Fitting a minibinder to an XRE-family regulator

How can a helical binder cover a surface where greasy side chains lie among charges and exposed backbone? It has to shield the greasy parts from water without leaving buried polar groups short of partners. That is the problem posed by this target, a transcriptional regulator with an XRE-family HTH domain from Aquamicrobium lusatiense.

Target sequence: MNEIEKILRDLKGRHGINASQVAEALGVSKVTVSRWRSGSLVPSASKLAALRSFYETQMTGAPTVPPAVDSRDGMIVRMAALGHNYTEISKVFEISRERVRQIVSQHGAPRRRR

Starting binder, 85 residues: SEEELEEKEEELERELEELARQMEQLEQNMENVERMMEVAEGSGEEKKRELLAYARQMRQNITDDYEEALAERRIALQELEEVQQ

Structure prediction before any mutation:
């Protein structure tokens, strides 16, 4: 039994989470998950990591999941954590500084001075 | 049955539309990564090193996701052609 089959079986058996719910959580179609399970489609390293992270979150009951590392919001948060100012970040993603601030605040701000 | 084939055809068409949206987003994220590398080149040494390492990893992740999406699109198009015969 491959790792994906084991993860999906545990999610259903221990947490009542079916393949459709996994697909929704990862932003893929139910058919994609089925193809991963059967082996007709090899998931990207990023998608496999996302599946493992989702599984670990369900097993531990962890709080809200941070944005995917390779998503726009994930990249914004990472730049902020590295100390780049919101003006620099806004130019990278072609959004307003205010929108950058909102996203960073929404997904866990870098260390704030207060 | 014909009803089952029509349902599968509709499901495949929805999947192809979702894949197109995903591929568009991956293309935009790649442009964002390229601009991140430009910012890194203008940063102090430590920030430059860290942001470049991160951006290179993101570029690889986006490339891998795009290749998976292309493979999935190819499979879905093949299945759609089979249903439509």
């Amino acid at each position: 039994m491959n790792e994906i089959e084991k993860i999906l079986r545990d999610l259903k058996g221990r947490h009542g989470i079916n393949a459709s719910q996994v697909a929704e959580a990862l932003g893929v179609s139910k058919v994609t998950v089925s193809r991963w399970r059967s082996g007709s489609l090899v998931p990207s390293a990023s998608k496999l990591a996302a599946l493992r992270s989702f599984y670990e979150t369900q097993m531990t009951g962890a709080p809200t999941v941070p944005p995917a590392v390779d998503s726009r919001d994930g990249m914004i948060v990472r730049m902020a954590a590295l100390g780049h100012n919101y003006t620099e970040i806004s130019k990278v993603f072609e959004i307003s500084r205010e929108r950058v601030r909102q996203i960073v605040s929404q997904h866990g701000a870098p260390r704030r001075r207060r | 049955s014909e009803e089952e084939l029509e349902e599968k055809e509709e499901e495949l068409e929805r999947e192809l539309e979702e894949l197109a949206r995903q591929m568009e987003q991956l293309e935009q994220n790649m442009e964002n990564v390229e601009r991140m590398m430009e910012v890194a080149e203008g940063s102090g040494e430590e920030k430059k090193r860290e942001l470049l390492a991160y951006a290179r990893q993101m570029r690889q992740n986006i490339t891998d996701d795009y290749e998976e999406a292309l493979a999935e699109r190819r499979i879905a198009l093949q299945e759609l052609e089979e249903v439509q015969q």

Every structure and binding outcome here is computed, not measured.

The first mutant is N29S+L51I. Binder N29, in helix 1, rests against target M75, while L51, in helix 2, nestles among target M79, L82 and H84. Is this pair predicted to raise, lower or preserve binding? Lower it sharply. The binder can no longer be placed reliably. Isoleucine branches nearer the backbone than leucine and may fit poorly, though either swap could be responsible.

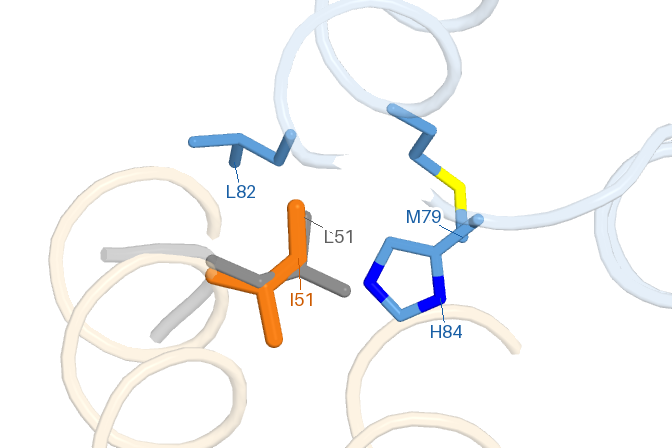
L51I beside target M79, L82 and H84, with the old side chain gray, the new one orange and target residues blue. In every panel, a dashed line is a polar contact in that particular model; a bond that most other predictions lack is treated as absent in the text.

Binder R35 forms a salt bridge with target E94 and a hydrogen bond to the backbone of V92, and binder I75 leans on the target's own R35. Might R35E+I75Y be expected to bind more poorly? Yes, poorer binding is expected. The pose is uncertain, but a glutamate facing target E94 would plausibly turn attraction into repulsion.

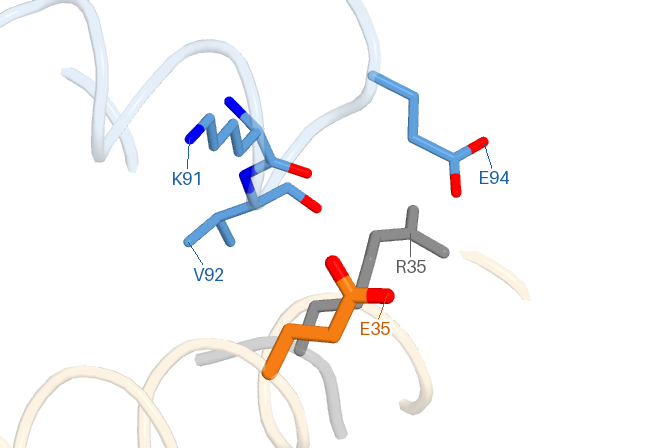
Binder R35E with target K91, V92 and E94.

L51Q+D64N changes the leucine beside target M79, L82 and H84, along with an aspartate that grazes target S44 and A45. Relative to the running best, still the starting design, would it be expected to raise or lower binding? Lower it, most likely. No dependable pose emerges. A polar amide may be a poor substitute for leucine in this greasy patch.

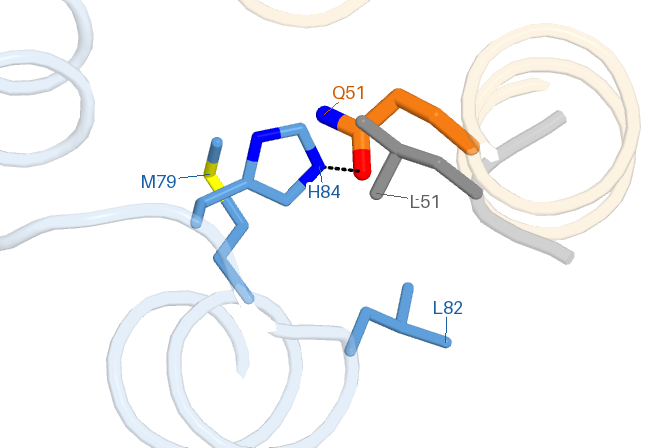
L51Q with target M79, L82 and H84.

L51Q+E79D repeats that leucine swap and shortens the binder glutamate that pairs with target R35. Does it improve predicted binding? No, it makes it worse, and the placement is again unresolved. Every mutant lacking L51 has fared badly, which suggests that the leucine matters, although none changes it alone.

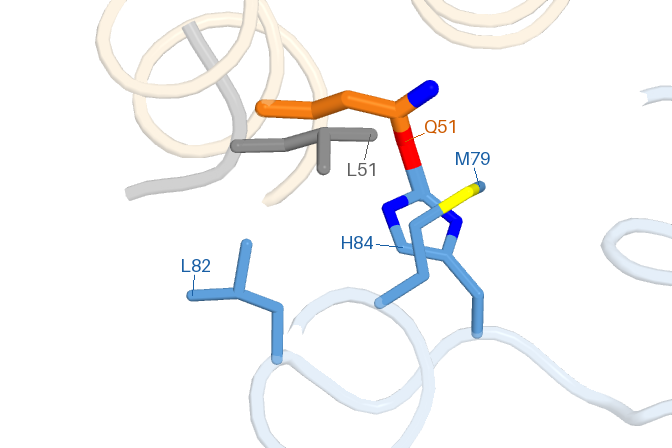
L51Q among target M79, L82 and H84.

Binder E11 touches target V31, while binder K47 lies against target G83 and H84 and hydrogen-bonds to the G83 backbone. Does E11D+K47L raise, lower or preserve predicted binding? It lowers it greatly. The model offers no trustworthy contacts, but a leucine side chain cannot donate lysine's hydrogen bond, which may be part of the cost.

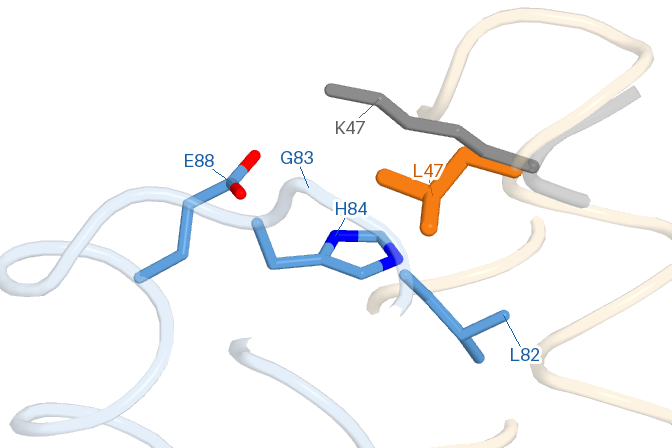
Binder K47L, laid onto the earlier design's pose, with target L82, G83, H84 and E88.

Binder Y54 lies across target V69, M75 and R78 and hydrogen-bonds to the V69 backbone. Binder D65 bonds to target S44, close to the like-charged D70. Might Y54V+D65S be expected to bind more poorly? Yes, far poorer binding is expected. With no settled pose the cause is uncertain, but valine is probably too short to cover what the ring covers.

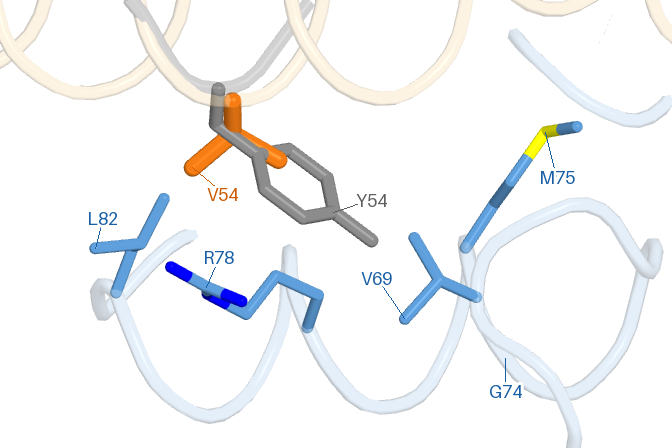
Y54V with target V69, M75 and R78.

In L12I+E50K, the outgoing leucine skims target R35 and the outgoing glutamate rests on target L82. Would this be expected to raise or lower binding relative to the running best? Neither; predicted binding stays about the same. I12 has no lasting contact, while K50 still meets target L82, suggesting that this contact depends on the side chain's carbons more than its charge.

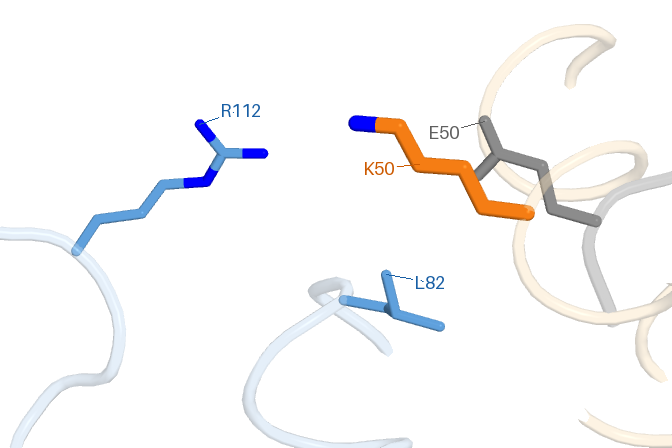
E50K with target L82 and R112.

Binder E15 touches target V31 and forms a salt bridge with target R35, while binder A71 just reaches target L41. Does E15I+A71M improve predicted binding? No, it's roughly neutral. I15 keeps the V31 contact without the bridge, M71 finds no steady partner, and binder E68 and E72 lose some hydrogen bonding. These polar links may contribute little overall.

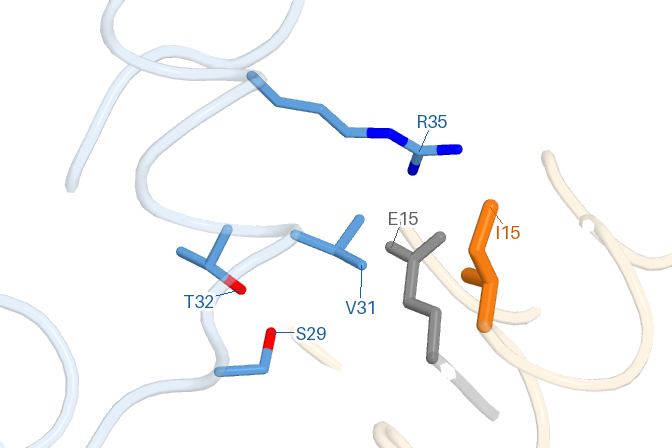
E15I with target S29, V31, T32 and R35.

N29T+D65N alters the asparagine against target M75 and the aspartate that bonds to target S44 near D70. Is binding predicted to rise, fall or hold? It holds, and the starting design remains the running best. T29 still meets M75, now joined by binder V33, while N65 loses the hydrogen bond and only brushes D70. Relief of charge repulsion may offset the lost bond.

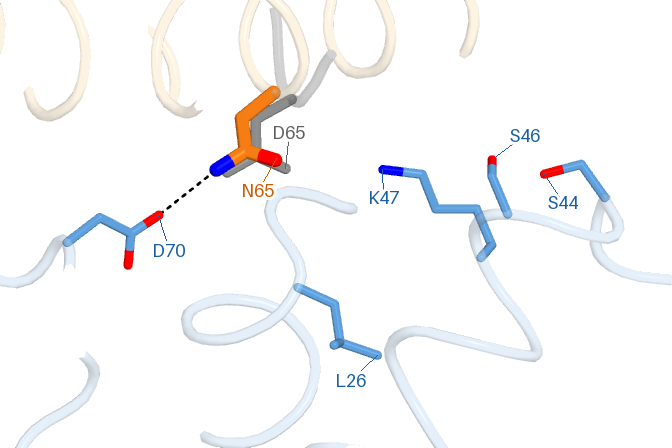
D65N with target S44, S46, K47 and D70.

Binder N32 sits against target F93. Binder E72 hydrogen-bonds to target T32, touches L41 and pairs with target R35. Might N32W+E72L be expected to bind more poorly? No; it is predicted to bind better, and both swaps are carried forward. W32 spreads over target R72, M75 and F93, while L72 has no steady contact in this model. The broad ring plausibly buries enough surface to outweigh contacts lost elsewhere, though the two swaps cannot be credited separately.

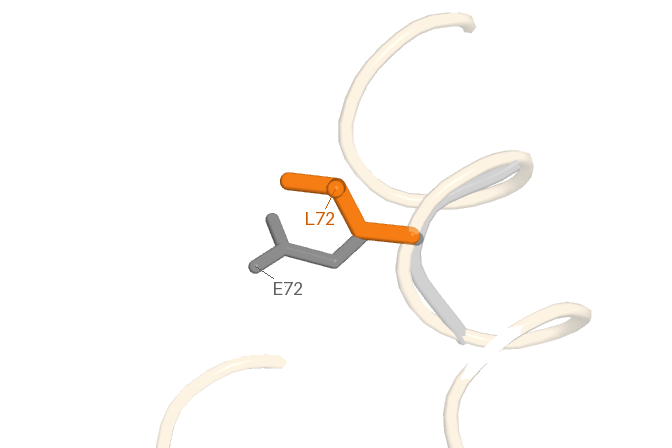
E72L, with the old binder laid onto the new pose.

In this running best, Y54 contacts target M75 and R78 and bonds to the V69 backbone, while binder E81 has no regular partner on the target. Would Y54F+E81A be expected to raise or lower binding? Raise it, most likely, so both swaps are kept. F54 gives up the hydrogen bond but lies against V69, M75 and R78, and binder M58 regains target M75. The hydroxyl seems dispensable. A81 stays out of contact, although an indirect contribution is possible.

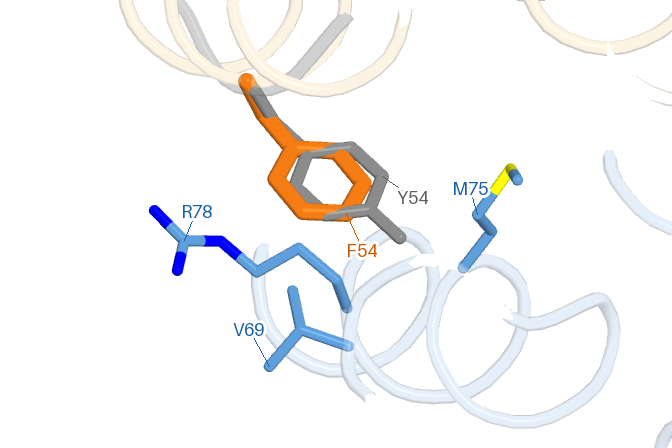
Y54F with target V69, M75 and R78, the old binder laid onto the new pose.

Binder V39 presses against target M79, and S43, in the binder's loop, grazes target H84. Does V39A+S43A improve predicted binding? No, it makes it worse. A39 loses M79 and only skims target V92, while A43 sits much as the serine does. The missing valine methyl groups are the likelier cause.

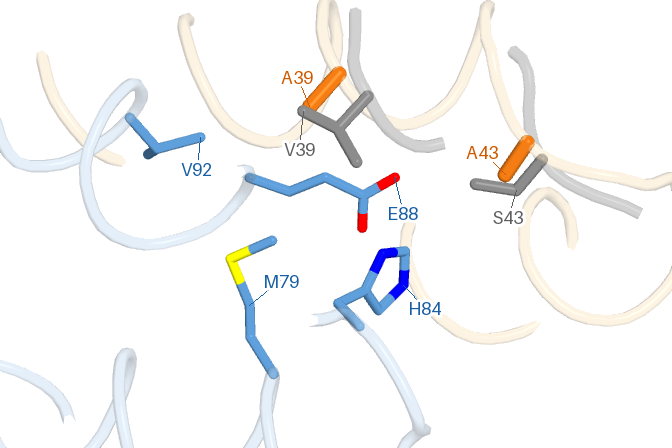
V39A+S43A with target M79, H84, E88 and V92.

Binder W32 is now modelled against target R72, V92 and F93, and F54 against target V69, M75 and R78. Is W32F+F54M expected to raise, lower or preserve binding? The prediction is a large drop. F32 meets M75, V92 and F93 but loses R72, while M54 meets R78 and M79 but leaves V69 and M75. A smaller ring and a flexible chain probably cover this surface less well.

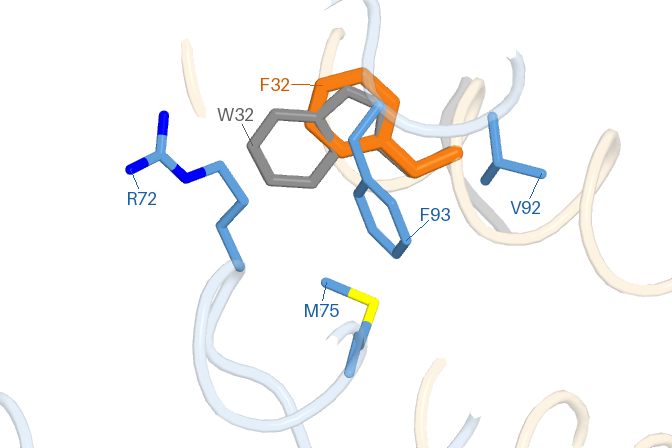
W32F with target R72, M75, V92 and F93.

Binder E50 rests on target L82, and E68, in the current model, only brushes target T32 and L41. Might E50D+E68R be expected to bind more poorly? No; predicted binding is similar, and the running best stands. D50 keeps L82, while R68 finds no stable contact. Binder E15 and E79 both lose salt bridges to target R35, again suggesting that those bridges count for little.

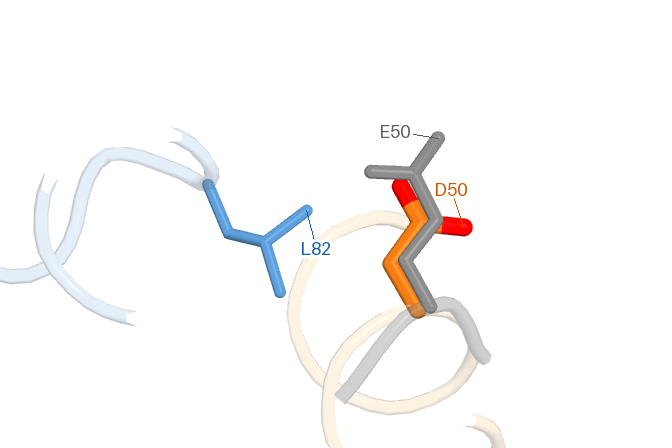
E50D beside target L82.

Binder E15 touches target V31 and pairs with target R35, which binder A76 only just reaches. Relative to the running best, would E15D+A76L be expected to raise or lower binding? Raise it, most likely, and both swaps are adopted. D15 drops the bridge but keeps V31, which L76 now also meets. Binder E18 and Q22 gain hydrogen bonds to the target backbone at K30 and S29, respectively. Added hydrophobic contact and a closer seating of helix 1 may both help.

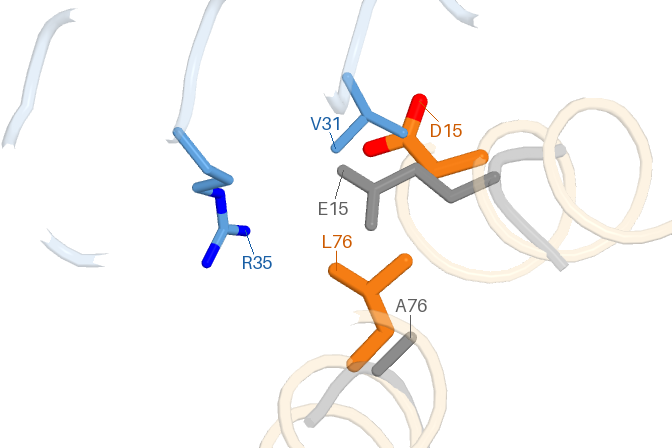
E15D+A76L with target V31 and R35.

Binder D15 lies against target V31, while D65 now hydrogen-bonds to target S44 and S46 and forms a salt bridge with target K47. Does D15Y+D65Q improve predicted binding? No, it makes it worse. The pose shifts, Y15 moves to target P63 and V65, Q65 loses steady contact, and the new backbone bonds from helix 1 vanish. Since an amide at position 65 is tolerated in an earlier mutant, the bulky tyrosine may be driving the shift, though D65 has more to lose here.

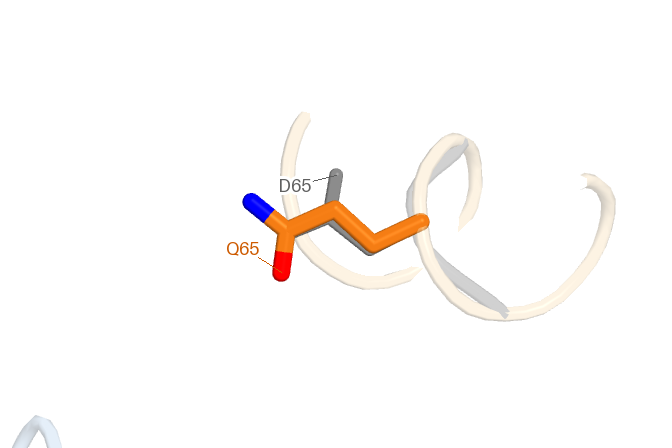
D65Q, with the old binder laid onto the new pose.

The best design overall carries E15D+N32W+Y54F+E72L+A76L+E81A. Its interface is modelled confidently, and it is predicted to bind far better than the start.

Final sequence: SEEELEEKEEELERDLEELARQMEQLEQNMEWVERMMEVAEGSGEEKKRELLAFARQMRQNITDDYEEALALRRILLQELAEVQQ

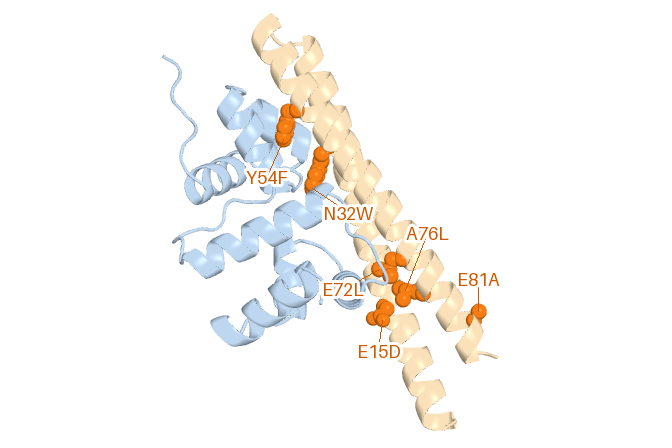
The final complex, with the target pale blue, the binder pale orange and side chains that differ from the start as orange spheres.

What, then, does this target want? The predictions favor broad hydrophobic cover over target M75, M79, L82 and F93, supplied by tryptophan at binder position 32, valine at 39, leucine at 51 and an aromatic ring at 54. Around target V31 they favor a design with leucines at 72 and 76, both of which reach that valine in the final model, beside a compact residue at 15. They also favor retaining binder R35 opposite target E94 and binder K47 at the backbone of target G83. Because the swaps come in pairs, each of these assignments is an inference.

Binder positions 50 and 68 appear tolerant of either charge, and the salt bridges to target R35 seem expendable. The predictions argue against shrinking the side chains at 32 and 39, removing the ring at 54, making 51 polar or differently branched, stripping the positive charge from 35 or 47, and combining a bulky ring at 15 with the loss of the aspartate at 65.